# Designing a nanobody against a MoaD/ThiS family protein

How does a binder grip a surface crowded with charge? This site, on a MoaD/ThiS family protein from Eubacteriales, mixes glutamates with basic residues and a few hydrophobic side chains along a helix and a strand. Burying a charged group strips away its water, so the binder must offer something in return.

Target sequence: MIEVKFFGTARVKFQVRSIEVEASDVKELISVVAERFCIREKEVKQFLIYVNDVNIASLKMYKTKLNDGDKVMFLSPASGG

Starting nanobody: QVQLVESGGGLVQAGGSLRLSCAASGFTGERPEMRWYRQAPGKEREWVAAINYAGDEKYYADSVKGRFTISRDNAKNTVYLQMNSLKPEDTAVYYCNVYRLLSPITMRRYWGQGTQVTVSA

Predicted complex (target, then binder):
């Protein structure tokens, strides 16, 4: 299972602190988060995404692999919009 | 018990077409999105396409856009993948998956057994 945590406006928007999901990469995780909260994948992609405290921009972006026990963090950008 | 059964695979010449089906059972009122993946020999499993329950949101990997079409028939709990203009590079075992919400905070993934697609030159 992947632990997914939500911070900032993401936590307020989704009304949960964390969820647990099975996913093999970030692309799949984005799809599952979108399904869970009934939003489009492009809305999920607006959040900053960290895997084990590393921004996916420093990894393989949406092709970044996930293993059981990995921790993924979704942060809203600090801007109001 | 959730089960997924893929079918429709086979041997086809390049340029040909196949239609895959993924029949889901064991759902009672859930409205899952359904996803297709494929895995070629010696390669990692890769995402191919996805469709939401209503069927009005469809997503495709760049490598299949314009050639593959995903659709679903909710009366039959079945998702389809129409594969046109097939290339040898499309040769793979094709899998479908769904997620089920086990609790407000837990999503479990279910896979089918897969169906083989072989595209000869």
């Amino acid at each position: 299972m992947i632990e997914v945590k939500f911070f900032g406006t993401a936590r307020v928007k989704f009304q949960v602190r964390s969820i647990e999901v099975e996913a093999s990469d970030v692309k799949e995780l984005i799809s599952v988060v979108a399904e869970r909260f009934c939003i489009r994948e492009k809305e999920v992609k607006q959040f900053l995404i960290y895997v084990n405290d590393v921004n996916i921009a420093s990894l393989k972006m949406y092709k970044t692999k996930l293993n059981d026990g990995d921790k993924v963090m979704f942060l809203s950008p600090a801007s109001g919009g | 018990q959730v089960q997924l059964v893929e079918s429709g695979g086979g041997l086809v010449q390049a340029g040909g077409s196949l239609r895959l089906s993924c029949a889901a059972s064991g759902f009672t009122g859930e409205r899952p999105e359904m996803r297709w993946y494929r895995q070629a020999p010696g390669k990692e499993r890769e995402w191919v396409a996805a469709i939401n329950y209503a069927g009005d949101e469809k997503y495709y990997a760049d490598s299949v856009k314009g050639r593959f079409t995903i659709s679903r028939d909710n009366a039959k709990n079945t998702v389809y993948l129409q594969m046109n203009s097939l290339k040898p590079e499309d040769t793979a075992v094709y899998y479908c998956n769904v997620y089920r919400l086990l609790s407000p905070i837990t999503m479990r993934r279910y896979w089918g057994q897969g169906t083989q697609v072989t595209v000869s030159a």

Numbering runs sequentially along each chain, not by an antibody scheme. All structures and binding changes here come from a model's predictions, not from measurements.

## Round 1

Does Leu101Phe/Ile105Gln leave predicted binding better or worse than at the start?

Neither; it looks about equal. In the binder's CDR3, Phe101 rests against target Glu35 and Arg36, where leucine only grazed Arg36. Gln105 keeps the backbone hydrogen bond to target Glu20 but loses contact with Ile19, which binder Met107 picks up. The starting design stays.

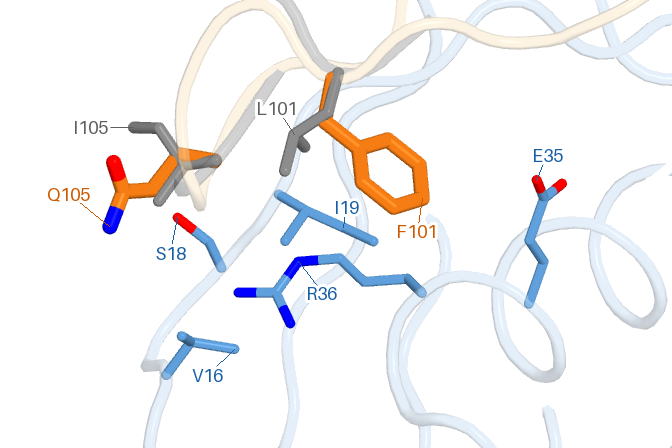
Leu101Phe/Ile105Gln near target Ile19, Glu35 and Arg36, with old side chains gray, new ones orange and target residues blue. In every panel, a dashed line is a polar contact in that particular model; only those that persist from model to model count as bonds in the text.

## Round 2

Which way does Tyr99Gly shift predicted affinity?

Sharply downward. Tyr99, in CDR3, hydrogen-bonds to the target's Glu22 backbone and to Glu28, and lies against both and Val32. Glycine has no side chain for this work, which probably explains why no reliable complex emerges.

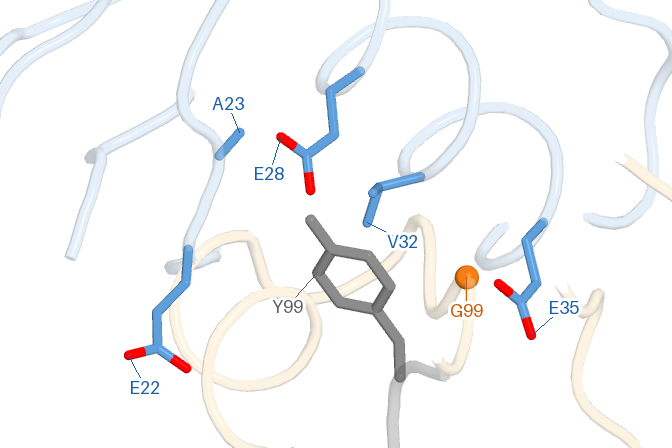
Tyr99Gly overlaid on the earlier pose, near target Glu22, Glu28 and Val32.

## Round 3

Is Tyr99Thr/Pro104Tyr a predicted gain, loss or wash?

A large loss, with no dependable binding pose. Threonine is probably too short to replace the ring's contacts. However, CDR3's Pro104, whose backbone hydrogen-bonds to target Arg36, changes too, so either substitution could be responsible.

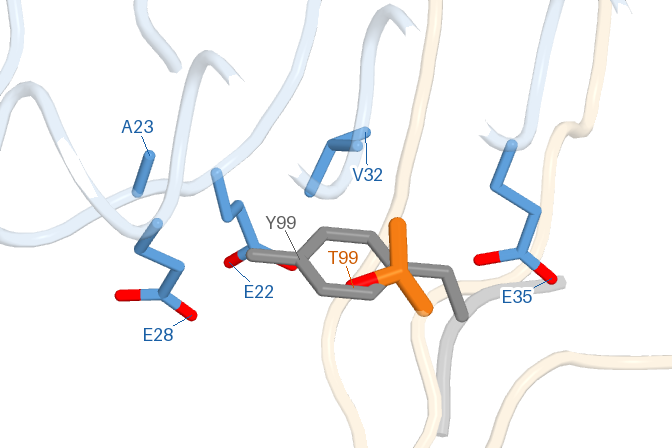
Tyr99Thr overlaid on the earlier pose, near target Glu22, Glu28 and Val32.

## Round 4

Should Tyr99Trp/Ile105Glu bind better or worse than the best design so far?

Far worse, by prediction, and the model cannot place it confidently. Tryptophan may be too bulky, while the new glutamate replaces a hydrophobic contact with target Ile19 and adds negative charge near Glu20.

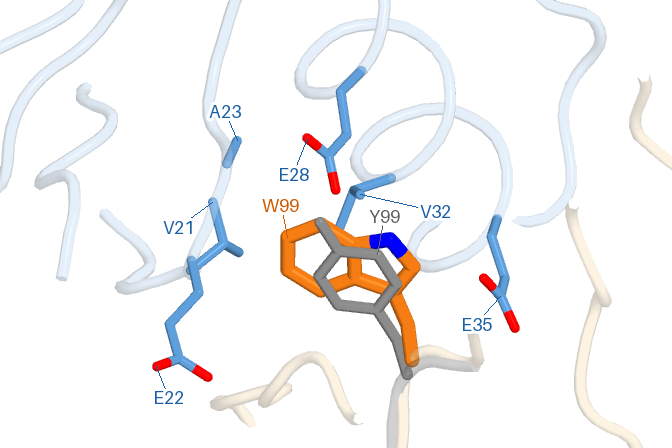
Tyr99Trp overlaid on the earlier pose, near target Val21, Glu22, Glu28 and Val32.

## Round 5

In which direction does Tyr99His move expected affinity?

Steeply down, leaving no trustworthy pose. Histidine can donate hydrogen bonds but has less reach than tyrosine. With the rest of the starting sequence unchanged, it apparently cannot stand in.

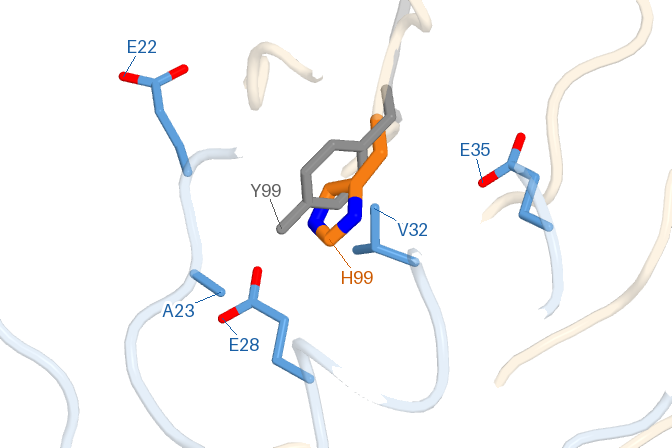
Tyr99His overlaid on the earlier pose, near target Glu22, Glu28 and Val32.

## Round 6

What is the forecast for Tyr99Phe/Arg109Pro: gain, loss or wash?

A heavy loss, without a convincing complex. Phenylalanine lacks tyrosine's hydroxyl. Proline removes CDR3's Arg109, which forms a salt bridge with target Glu28 and hydrogen bonds to Ser24 and Glu22. Both partners of Glu28 change together, so their effects cannot be separated.

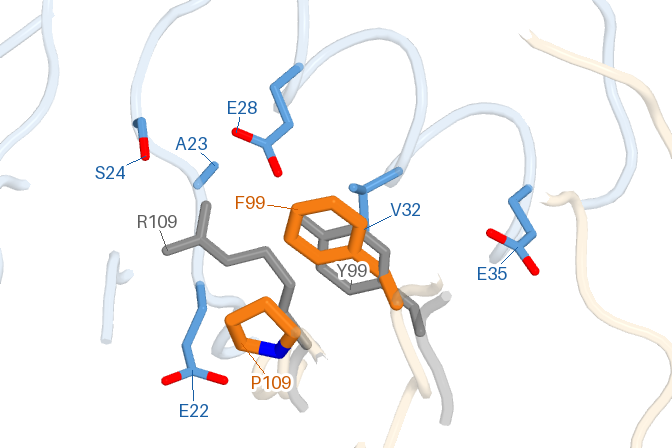
Tyr99Phe/Arg109Pro overlaid on the earlier pose, near target Glu22, Ser24 and Glu28.

## Round 7

Is modelled binding better or worse with Tyr99Trp/Ile105Tyr?

Much worse, and the pose is uncertain. Tryptophan has now fared badly with two different partners at 105, which suggests a poor fit at 99 without isolating it. The starting design still leads.

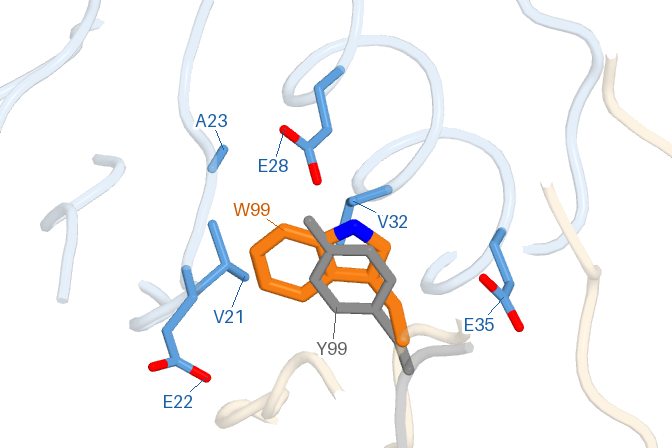
Tyr99Trp overlaid on the earlier pose, near target Val21, Glu22, Glu28 and Val32.

## Round 8

Where does Glu33Lys take predicted affinity?

Upward. In CDR1, Glu33 placed a negative charge beside target Glu35. Lysine keeps the packing and backbone hydrogen bond to that residue while reversing the charge, so relief of repulsion is the likely reason. This becomes the best design so far.

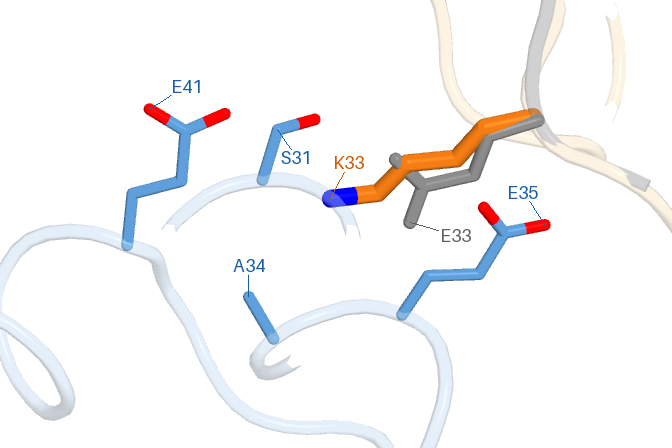
Glu33Lys near target Ser31, Glu35 and Glu41.

## Round 9

Does Tyr99His/Leu101Tyr compute as a gain, loss or wash?

A large loss, with no settled pose. Histidine shortens the ring facing target Glu28, while tyrosine adds bulk where leucine only brushed target Arg36. Either could contribute, and neither is kept.

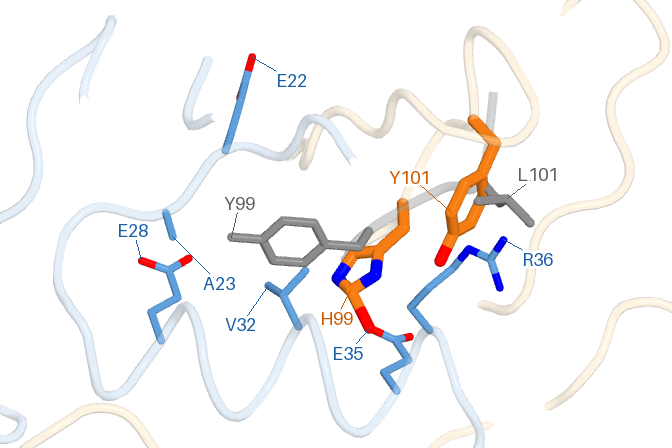
Tyr99His/Leu101Tyr near target Glu22, Glu28, Glu35 and Arg36.

## Round 10

Is Tyr99His/Ile105Thr expected to bind better or worse than the best design so far?

Better, and both substitutions are carried forward. His99 hydrogen-bonds to the target's Glu22 backbone and Glu28, and lies against Glu28 and Val32. Thr105, branched like isoleucine, preserves the contacts with target Ile19 and Glu20. Binder Lys33 adds a hydrogen bond to target Ser31. Histidine's value seems to depend on its surroundings, though the contacts do not explain the contrast with rounds 5 and 9.

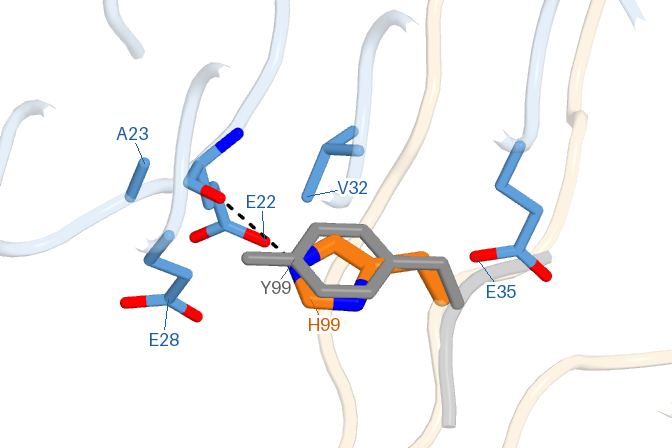
Tyr99His near target Glu22, Glu28 and Val32.

## Round 11

Which way should Arg109Gly shift affinity?

Far downward, the model predicts. Glycine keeps the backbone hydrogen bond to target Glu22 but loses the packing there and the bonds to Ser24 and Glu28. Binder Arg45 takes over those two partners, apparently without making up the loss. Binder Lys33 also loses its bonds to target Ser31 and Glu41.

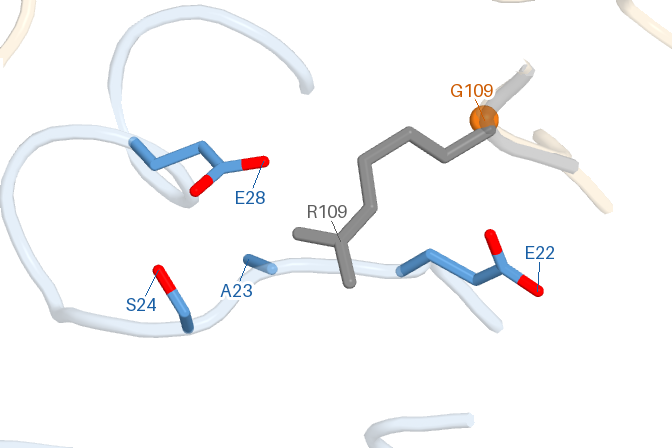
Arg109Gly near target Glu22, Ser24 and Glu28.

## Round 12

Is Arg35Lys/Arg108Ser a gain, loss or wash for predicted binding?

A loss. CDR1's Arg35 hydrogen-bonds to the side chain and backbone of target Ser31 and forms a salt bridge with Glu35. Lysine keeps the charge but hardly reaches Glu35. CDR3 position 108 is peripheral before and after, so losing arginine's broad, multi-donor tip at 35 is the likelier cause.

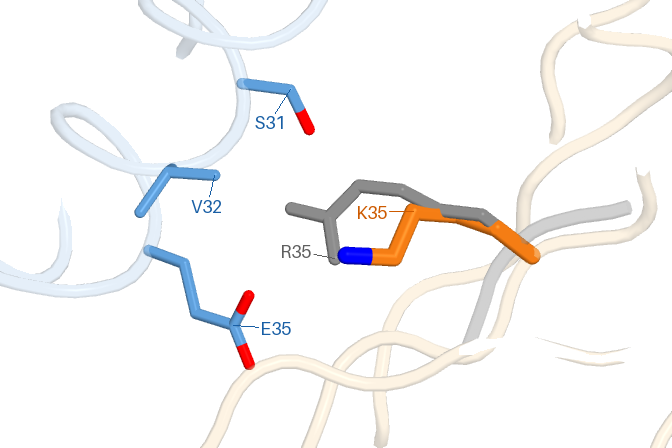
Arg35Lys near target Ser31, Val32 and Glu35.

## Round 13

Does His99Pro/Thr105Ser make computed binding better or worse?

Far worse, with no credible pose. Proline cannot donate a hydrogen bond to target Glu28 and may distort CDR3. Serine drops a methyl group that may help the contact with target Ile19.

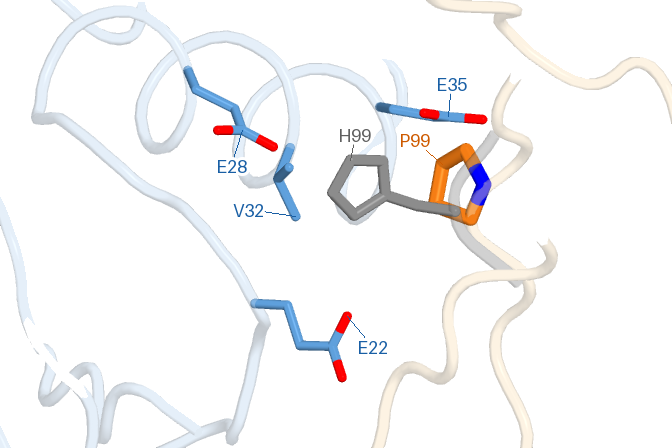
His99Pro near target Glu22, Glu28 and Val32.

## Round 14

How does Thr106Tyr move predicted affinity?

Downward. Thr106, in CDR3, only skims target Met1 and Glu20, whereas tyrosine presses against both. Binder Tyr37 also gains a hydrogen bond to target Glu28. These added contacts do not explain the decline.

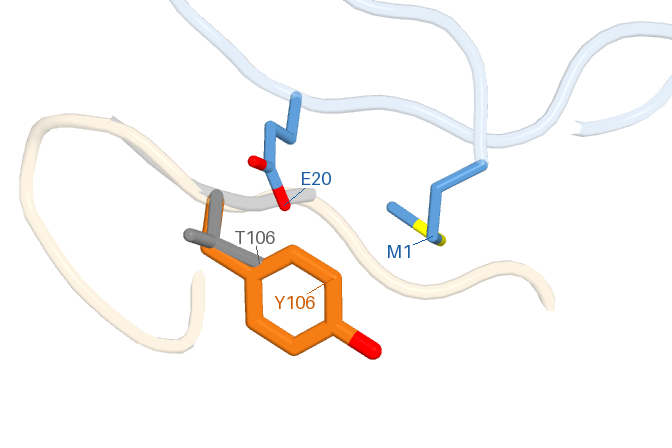
Thr106Tyr near target Met1 and Glu20.

## Round 15

Should we expect a gain, loss or wash from Thr106Asn/Met107Arg?

A large predicted loss, with no reliable placement. CDR3's Met107 pairs its backbone with target Glu20 and nestles against Val21, Val32 and Arg36. Arginine would bring positive charge to two valines and another arginine, a likelier culprit than the substitution at peripheral 106.

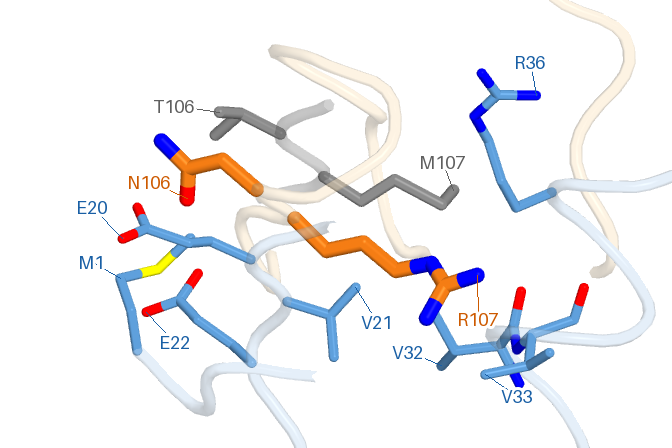
Thr106Asn/Met107Arg overlaid on the earlier pose, near target Glu20, Val21, Val32 and Arg36.

## Round 16

With Pro32Trp/Tyr59Ser, is predicted binding better or worse?

Better, making this the best design so far. In CDR1, Trp32 only grazes target Glu35, as proline did. In CDR2, Ser59 gives up tyrosine's faint contact with target Arg40 and Glu41, and binder Glu57 stops resting against Arg40. The contacts explain neither the gain nor which substitution supplies it.

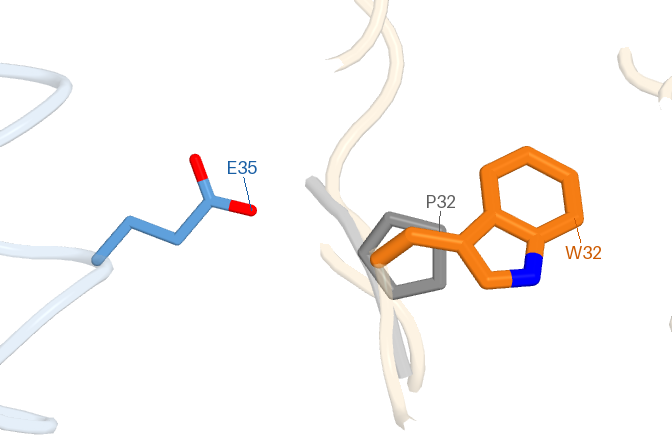
Pro32Trp near target Glu35.

## Round 17

In which direction does Gly29Phe/His99Tyr send expected affinity?

Sharply down. Tyr99 retains histidine's contacts with target Glu28 and Val32 and restores a hydrogen bond to the Glu22 backbone, so lost contacts are not the explanation. CDR1 position 29 makes no lasting target contact either way. Replacing its flexible glycine might strain the loop, but that substitution is not isolated.

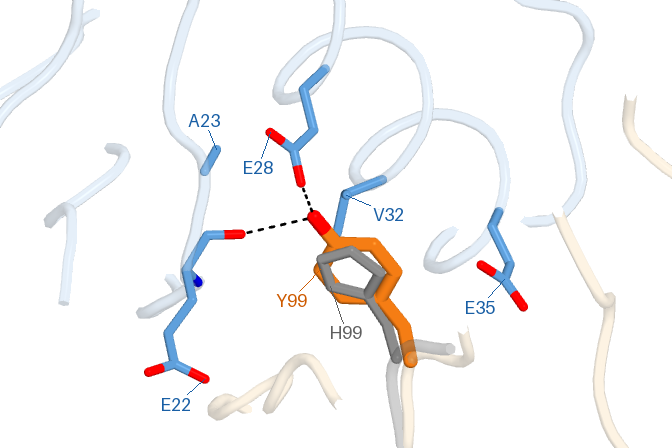
His99Tyr near target Glu22, Glu28 and Val32.

## What does this target want from a binder?

The best design overall comes from round 16 and carries Pro32Trp/Glu33Lys/Tyr59Ser/Tyr99His/Ile105Thr. It is predicted to bind far better than the start, with a confidently modelled interface.

Final nanobody: QVQLVESGGGLVQAGGSLRLSCAASGFTGERWKMRWYRQAPGKEREWVAAINYAGDEKSYADSVKGRFTISRDNAKNTVYLQMNSLKPEDTAVYYCNVHRLLSPTTMRRYWGQGTQVTVSA

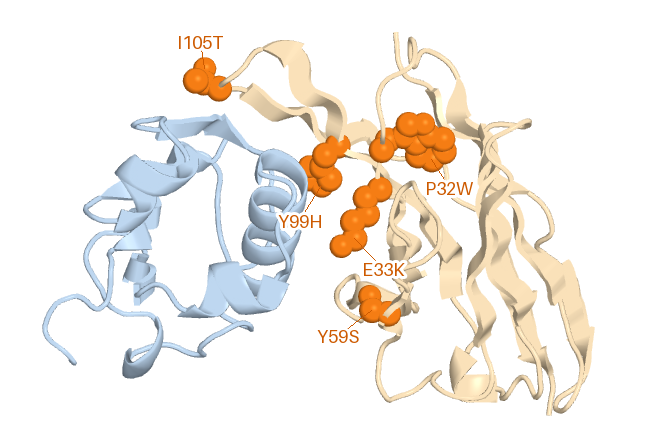
The final complex, with the target pale blue, the binder pale orange and side chains that differ from the start as orange spheres.

The predictions favor positive charges and hydrogen-bond donors facing the target's glutamates. Binder Lys33 and Arg35 meet target Ser31 and Glu35, with Lys33 also bridging to Glu41, while binder Arg109 engages Glu22, Ser24 and Glu28. Position 99 suits a modest ring that can donate a hydrogen bond to target Glu28: tyrosine in the starting sequence, or histidine alongside Lys33 and Thr105.

Binder positions 105 and 107 pair their backbones with target Glu20. Position 105 tolerates some variety, and 107 appears to need a hydrophobic side chain against target Val21 and Val32. Framework Glu44 and Trp47, never varied, meet target Lys65 and Lys27.

The predictions argue against an acid at binder position 33, stripping the side chain from 99 or 109, and tyrosine at 106. Less directly, they discourage lysine at 35, tryptophan or proline at 99, and arginine at 107. Extra contact alone does not reliably improve modelled binding.